Mutating a nanobody against a bacterial C2H2-type domain-containing protein

The starting design was a 122-residue nanobody directed at a C2H2-type domain-containing protein from the Terrabacteria group, possibly represented here by a single domain.

Target sequence: MCEHCRNIQTWRKFDALKDYLACIAYIQQLAEQGEFELMAEESTCSLEKVKTEDGWADEITAHTVRCKHCGQIFTCVINTWRGSGHFKKGKG

Starting nanobody: QWQLVESGGGLVQAGGSLRLSCTASGFTFDIFLTGWYRQTAGNEREWVAFIIIGGPPNYADSVKGRFTISRDNAKNTVYLQMNSLKPEDTAVYYCATTAVKDYSSLTLEAYWGQGTPVTVSS

In silico complex, binder last:
Amino acid sequence: MCEHCRNIQTWRKFDALKDYLACIAYIQQLAEQGEFELMAEESTCSLEKVKTEDGWADEITAHTVRCKHCGQIFTCVINTWRGSGHFKKGKG
Amino acid sequence: QWQLVESGGGLVQAGGSLRLSCTASGFTFDIFLTGWYRQTAGNEREWVAFIIIGGPPNYADSVKGRFTISRDNAKNTVYLQMNSLKPEDTAVYYCATTAVKDYSSLTLEAYWGQGTPVTVSS
């Protein structure tokens, strides 16, 4: 795991919706910087489609992020029925 | 109705210091991330530093060890302390926030300040 990855903010557990929103803002920022990429093909949906006016798209959503320097995978997962989730190193 | 007001820019000699401030007011929606960007004439806008709510600061390699980003929640203000300034730090510095625009669809958008010019002379 490279130095860029060692300094990545993770969330063991989202305590509230605000934590999840902070996490996806963070993921979007990391991707825009060009050092990390959001793996659309290894994610349940695009970030803008997780919730619509009709509600959450799925009970469980996952977004896979990969470091462009070393290939380390991080996964953001939420369970919208249980109100739980995380952003951690590894495949989720 | 919302405002992002940058301040603290100006002219400084190489090796000097400046502190930029970005104060948010009038936002009716939650802000999750605030960052500093800079732009020189003829170049694309470049990321400098950002901070997420409740998280550690993040820095571009070109400013690590010289710049420090911090947040004062009571004042809704994010600071960029710039030390050991070099002529190549000369740019217009912009503050930007990422906030939720629409909770119905969880739409996140960036909101930008007007910019504050910084000139670092020989």

Binding effects and structures described here were predicted by computation, not measured in experiments. Numbering runs sequentially along each chain rather than following an antibody scheme.

The nanobody lay across a helical stretch of the target. Its CDR1 and CDR3 loops covered a nonpolar patch formed by target Leu21, Ala22, Ile24 and Ala25, with CDR3 extending to the loop around target Lys51. CDR2 met target Gln9, Trp11 and Tyr26, while the binder's framework residues Tyr37 and Trp47 hydrogen-bonded to target Gln29 and Gln33, respectively. This was the first working design, the best so far, from which each variant was made and against which it was judged.

1. The first variant combined F50V and V100W. Binder Phe50, in CDR2, had rested against target Tyr26, Gln29 and Gln33, and Val100, in CDR3, against target Leu21. Predicted binding was far weaker. No reliable bound arrangement emerged, so the loss of one ring and crowding by another remained only possible explanations.

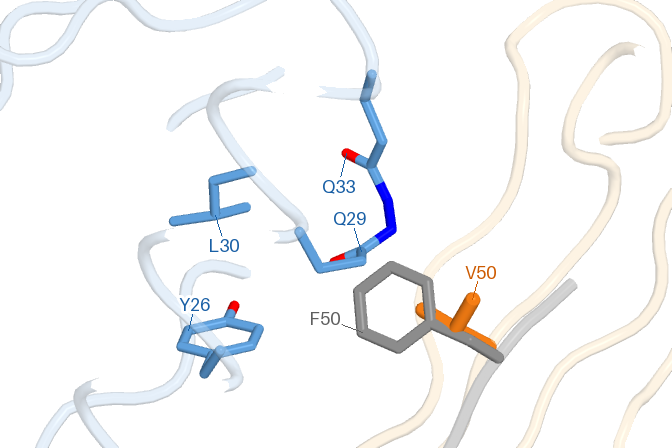
F50V beside target Tyr26, Gln29 and Gln33, with the old side chain gray, the new one orange and target residues blue. These views use one predicted model apiece and draw its polar contacts as dashes; only those that persist from model to model count as bonds in the text.

2. V100W was next paired with L106Y, also in CDR3. Both original residues had touched target Leu21, and binder Leu106 also met target Lys51 and Trp56. The pair was expected to hurt greatly. The tryptophan reached target Leu21, Ile24 and Val50, but the tyrosine lay against target Lys51, Thr52 and Glu53, suggesting that the added bulk displaced it from its nonpolar site.

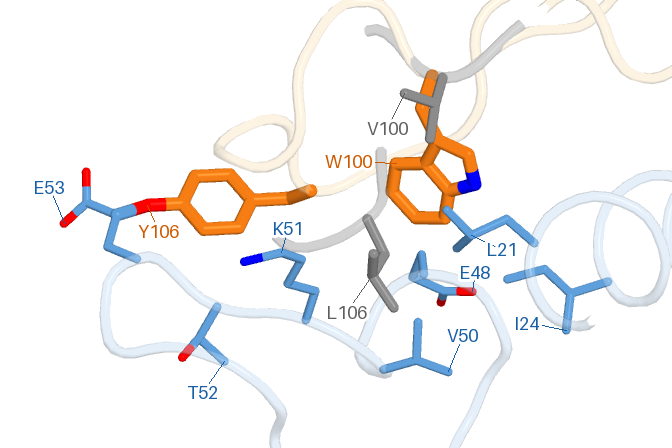
L106Y and V100W near target Leu21, Val50 and Lys51, with the old binder laid onto the new pose.

3. S105Y and L108V changed CDR3, where Ser105 had only grazed the target loop and Leu108 had contacted target Ile24 and Ala25. These mutations were predicted to improve binding, and both entered the working design. Binder Tyr105 lay against target Thr52 and Glu53, Val108 retained target Ala25, and Leu106 gained target Tyr20. Either broader loop coverage or an easier fit against the helix could have been responsible.

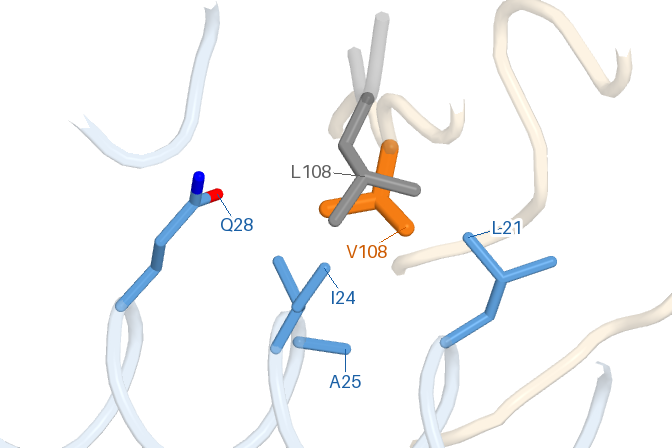
L108V beside target Leu21, Ile24, Ala25 and Gln28.

4. F50N and I52L in CDR2 were combined with L106Y. Binder Phe50 had touched target Tyr26 and Gln29, and Ile52 target Trp11 and Tyr26, while Leu106 occupied a pocket of target Leu17, Tyr20, Leu21, Lys51 and Trp56. The variant was expected to be a much weaker binder. It could not be placed with confidence, leaving no contacts to explain the result.

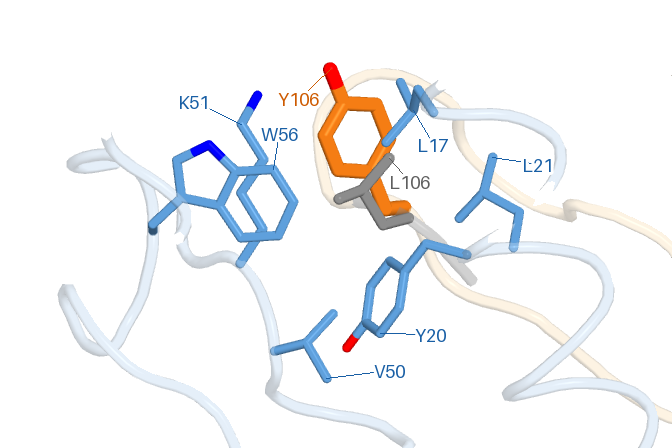
L106Y among target Leu17, Tyr20, Leu21 and Trp56.

5. F32L, N58Y and L106Y altered all three CDRs. Binder Phe32, in CDR1, had covered target Lys18, Leu21, Ala22 and Ala25; Asn58, in CDR2, had no stable partner; and Leu106 filled its pocket. Together they were predicted to impair binding severely. Binder Tyr58 reached target Gln9, but Leu32 lost target Lys18 and Ala22, and Tyr106 lost target Leu21 and Lys51. Poorer coverage of the helix probably outweighed the new contact.

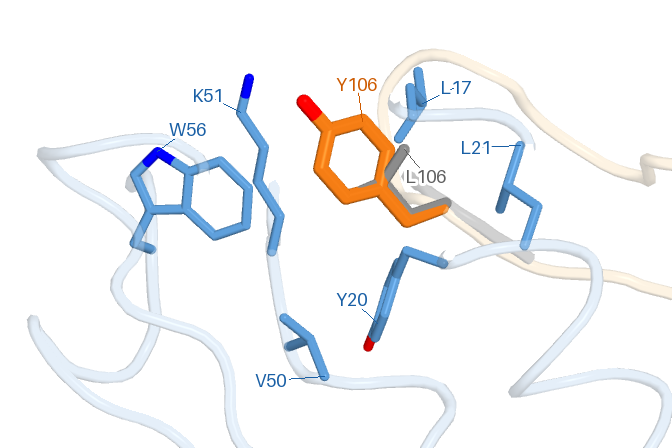
L106Y with target Leu17, Tyr20, Leu21, Lys51 and Trp56.

6. I52L and N58Y returned alongside T98R in CDR3. Binder Ile52 had met target Trp11 and Tyr26, Asn58 was unengaged, and Thr98 touched target Ala25. Predicted binding was stronger, and all three were carried forward. Binder Arg98 hydrogen-bonded to target Gln28 and Gln29 and formed a salt bridge with target Glu32. Binder Tyr58 bonded to the backbone of target Asn7 and Gln9, while Leu52 met target Gln9 and Tyr26. Arginine's reach and charge seemed suited to the helix's polar end, although its contribution was not isolated.

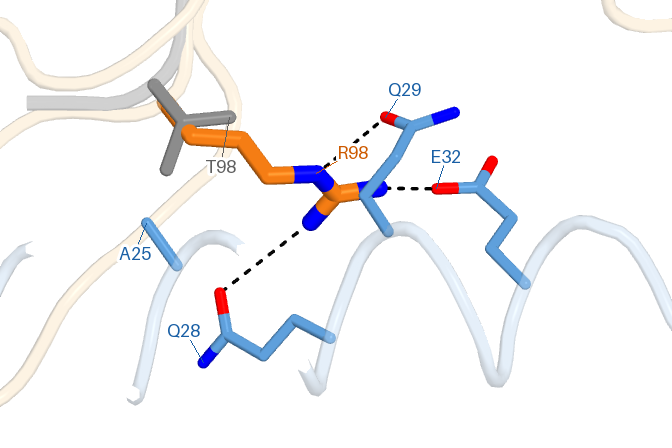
T98R beside target Ala25, Gln28, Gln29 and Glu32.

7. F32L and L106Y were tested on this new background. Binder Phe32 had contacted target Leu21, Ala22 and Ala25, and Leu106 target Leu17, Leu21, Val50, Lys51 and Trp56. The combination was predicted to diminish binding. Both replacements kept those partners, so their contacts did not explain the decline, although elsewhere binder Tyr58 lost its hydrogen bond to the backbone of target Asn7.

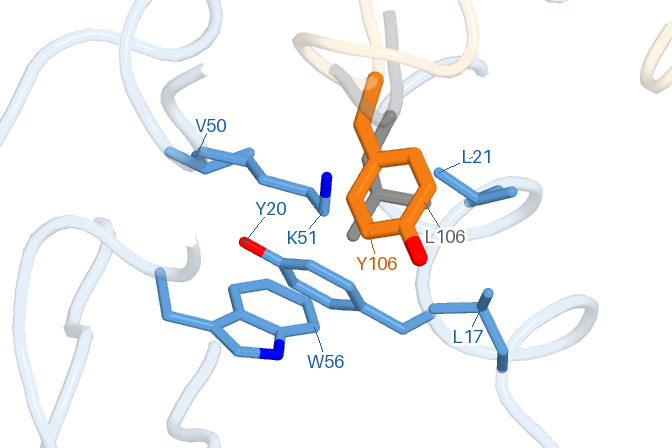
L106Y among target Leu17, Leu21, Val50, Lys51 and Trp56.

8. F50N and L106Y were joined by A110K in CDR3. Binder Phe50 had touched target Tyr26, Gln29 and Gln33, Leu106 sat in its pocket, and Ala110 made no lasting contact. Predicted binding was essentially unchanged, and the working design stood. Binder Lys110 formed a salt bridge with target Glu32, Asn50 kept only target Gln29, and Tyr106 stayed in the pocket. The added charge pairing may have offset costs elsewhere.

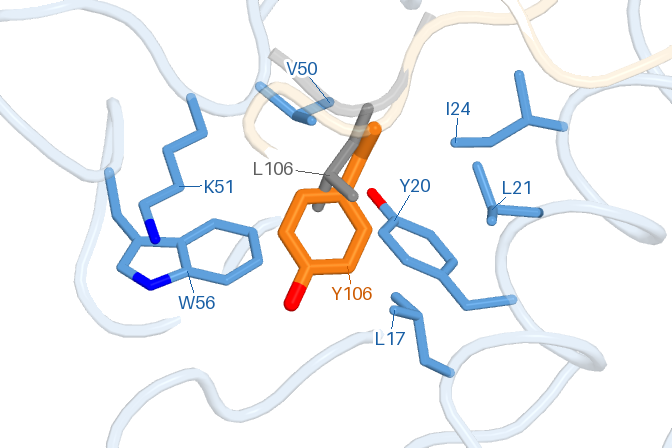
L106Y near target Leu17, Tyr20, Val50 and Trp56.

9. F32L was paired with Y105T, replacing binder rings that had lain on target Leu21, Ala22 and Ala25 and on target Thr52 and Glu53, respectively. This variant was expected to be a weaker binder. Its Leu32 kept the helix contacts and added target Lys18, but Thr105 retained only target Thr52, and binder Asp30 lost its salt bridge to target Lys18. That loss, or the smaller packing surfaces, might have accounted for the decline.

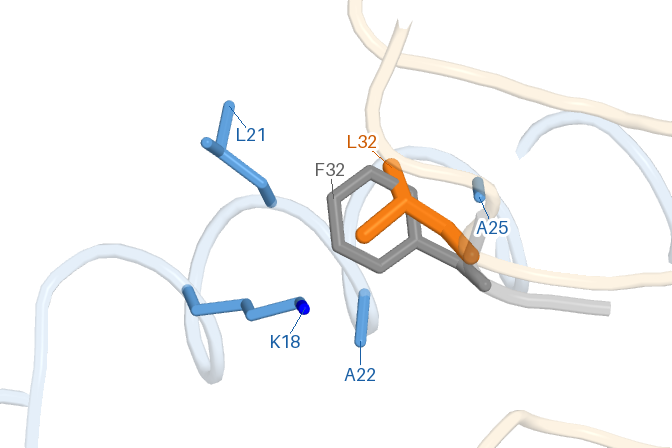
F32L beside target Lys18, Leu21, Ala22 and Ala25.

10. F50N and A110K reappeared with S104A in CDR3. Binder Phe50 had contacted target Tyr26, Gln29 and Gln33, Ser104 only brushed target Lys51, and Ala110 had no steady partner. The set was predicted to boost binding and became part of the working design. Binder Lys110 again paired with target Glu32, which also accepted a hydrogen bond from binder Tyr37. Binder Asn50 touched target Gln29, and Ala104 remained peripheral. The advantage over variant 8 plausibly came from keeping Leu106, though S104A could have contributed.

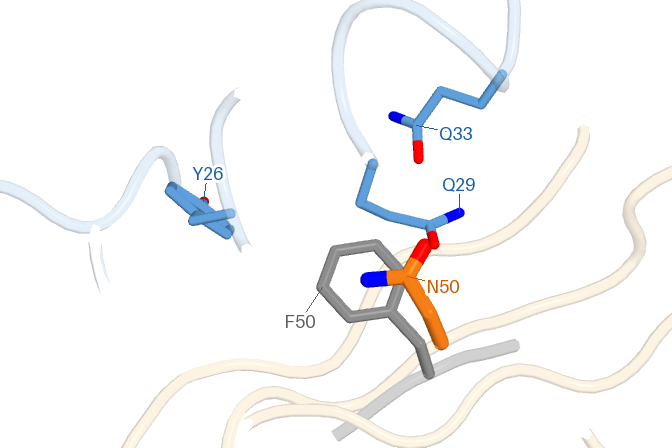
F50N beside target Tyr26, Gln29 and Gln33.

11. D30Y in CDR1 came with G54Q in CDR2. Binder Asp30 had formed a salt bridge with target Lys18, whereas Gly54 scarcely reached target Gln9. The mutations were expected to hurt. Both new side chains made only glancing contact, so the variant apparently gave up a charge pair without gaining useful packing.

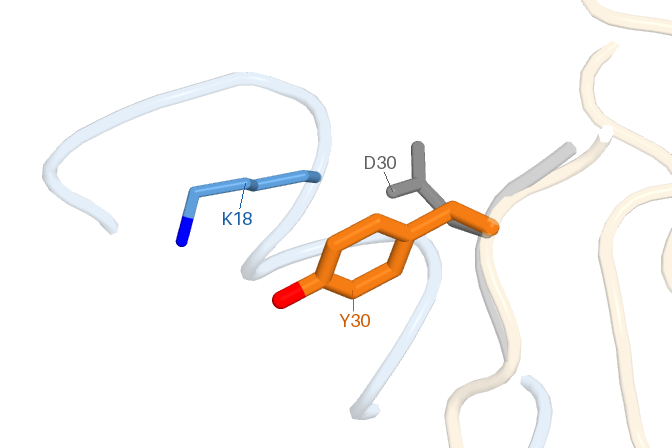
D30Y beside target Lys18.

12. R98P and K110L replaced both binder residues that formed salt bridges with target Glu32; the arginine had also lain along target Ala25, Gln28 and Gln29. Predicted binding was much weaker, and no dependable complex was obtained. Removing both positive charges was a likely cause, and proline may also have distorted the base of CDR3.

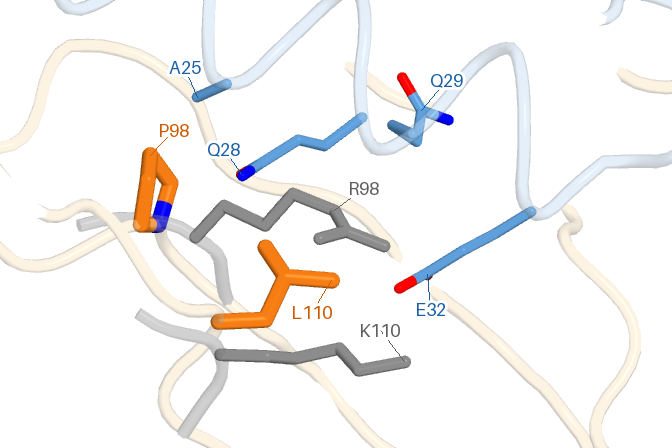
R98P and K110L near target Ala25, Gln28, Gln29 and Glu32.

13. D30E, F32I and L52Q were made together. Binder Asp30 had paired with target Lys18, Phe32 covered the nonpolar helix patch, and Leu52 met target Gln9, Trp11 and Tyr26. The changes were predicted to diminish binding sharply. The variant's placement was too uncertain to interpret, although a branched residue in place of a flat ring, or an amide in place of leucine, could have disrupted packing.

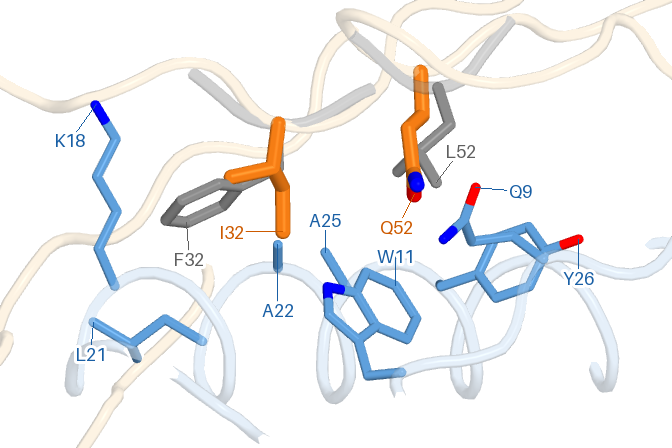
L52Q and F32I near target Trp11, Leu21, Ala22 and Tyr26, with the variant laid onto the earlier design's pose.

14. F32I was then combined with K110F. Binder Phe32 had rested on target Leu21, Ala22 and Ala25, and Lys110 had paired with target Glu32. A far weaker binder was expected. Its Ile32 lost target Leu21, Phe110 touched target Glu32 without balancing the charge, and Asp30 lost its salt bridge to target Lys18. Both packing and electrostatic losses probably mattered.

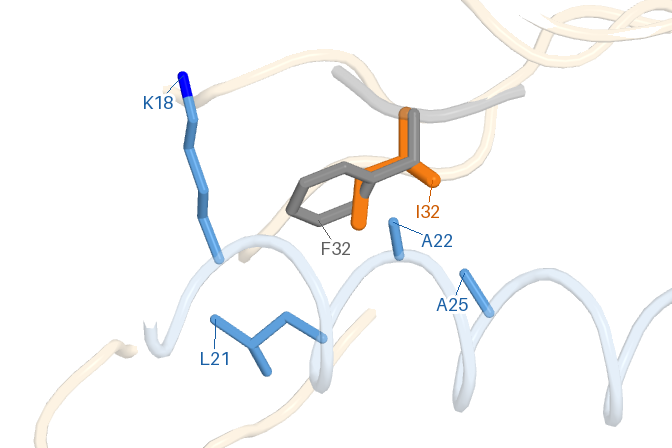
F32I beside target Lys18, Leu21, Ala22 and Ala25.

15. F32L accompanied two reversions, R98T and V108L. Binder Phe32 had covered the helix patch, Arg98 stretched from target Ala25 to Glu32, and Val108 touched target Ile24, Ala25 and Gln28. This was predicted to impair binding greatly. Binder Leu32 kept its partners, but Thr98 reached only target Ala25, and Leu108 lacked the contact with target Gln28. Short, neutral threonine seemed unable to replace arginine's polar network, though the other mutations may have shared the blame.

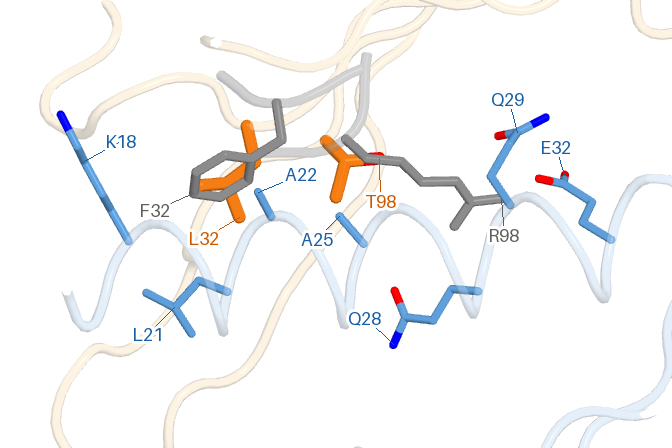
F32L and R98T along target Leu21, Ala25, Gln29 and Glu32.

16. G54Q was retried with Y105K. Binder Gly54 had skimmed target Gln9, and Tyr105 had lain against target Thr52 and Glu53. Predicted binding stayed about level, and neither mutation was kept. Binder Gln54 remained marginal, and Lys105 only grazed target Val50 and Lys51, suggesting that the tyrosine's packing was dispensable here, perhaps because a positive charge suited this acidic loop.

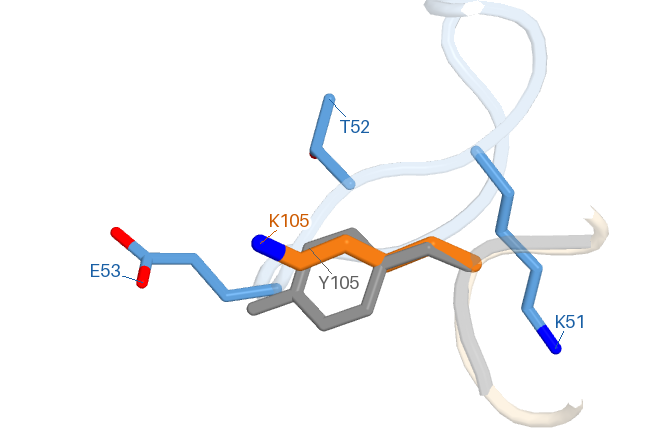
Y105K beside target Lys51, Thr52 and Glu53.

17. R98Y and Y105E replaced the binder arginine that engaged target Ala25, Gln28, Gln29 and Glu32, and the tyrosine on target Thr52 and Glu53. The pair was expected to hurt severely. Binder Tyr98 preserved the packing and hydrogen-bonded to target Glu32, but lacked the salt bridge and the bond to target Gln29, while Glu105 made little contact. Losing a positive charge and adding a negative one near target glutamates was a plausible cause.

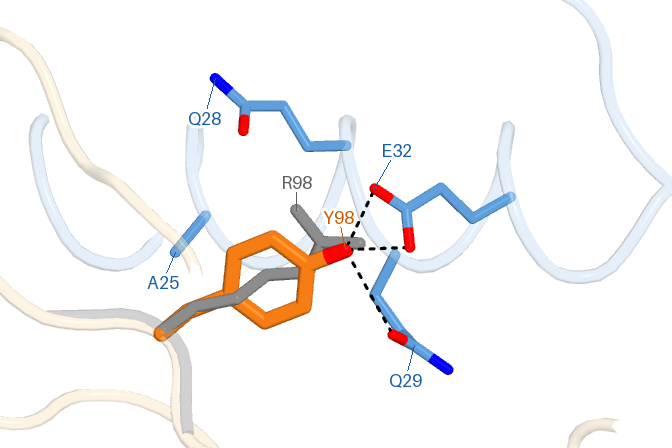
R98Y beside target Ala25, Gln28, Gln29 and Glu32.

The best design overall was variant 10, which carried F50N, I52L, N58Y, T98R, S104A, S105Y, L108V and A110K and was expected to be a far stronger binder than the starting nanobody.

Final sequence: QWQLVESGGGLVQAGGSLRLSCTASGFTFDIFLTGWYRQTAGNEREWVANILIGGPPYYADSVKGRFTISRDNAKNTVYLQMNSLKPEDTAVYYCATRAVKDYAYLTVEKYWGQGTPVTVSS

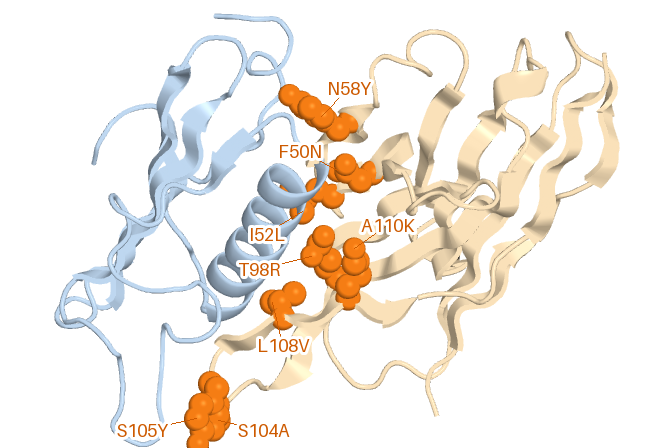
The final complex, with the target pale blue, the binder pale orange and side chains that differ from the start as orange spheres.

The predictions favored a binder that matched nonpolar side chains to one end of the target helix and positive charges to the other. At the nonpolar end, binder Phe32 covered target Leu21, Ala22 and Ala25, Leu106 filled the pocket between the helix and target Trp56, and compact Val108 lay on target Ile24 and Ala25. At the polar end, binder Arg98 and Lys110 converged on target Glu32, supported by hydrogen bonds from binder Tyr37. Around this core, the favored design kept acidic Asp30 opposite target Lys18, nonpolar Leu52 against target Trp11 and Tyr26, and Tyr58 within hydrogen-bonding reach of the target's N-terminal backbone.

The predictions argued against leucine or isoleucine at binder position 32, bulky aromatics at 100 and 106, and removal of the charges at 30, 98 and 110. Positions 54 and 104 appeared more permissive, 105 fared best with tyrosine or lysine, and a small side chain at 50 was tolerated only in designs that included Arg98 and Lys110. Because every variant combined mutations, these preferences were inferences from recurring patterns rather than effects established for single residues.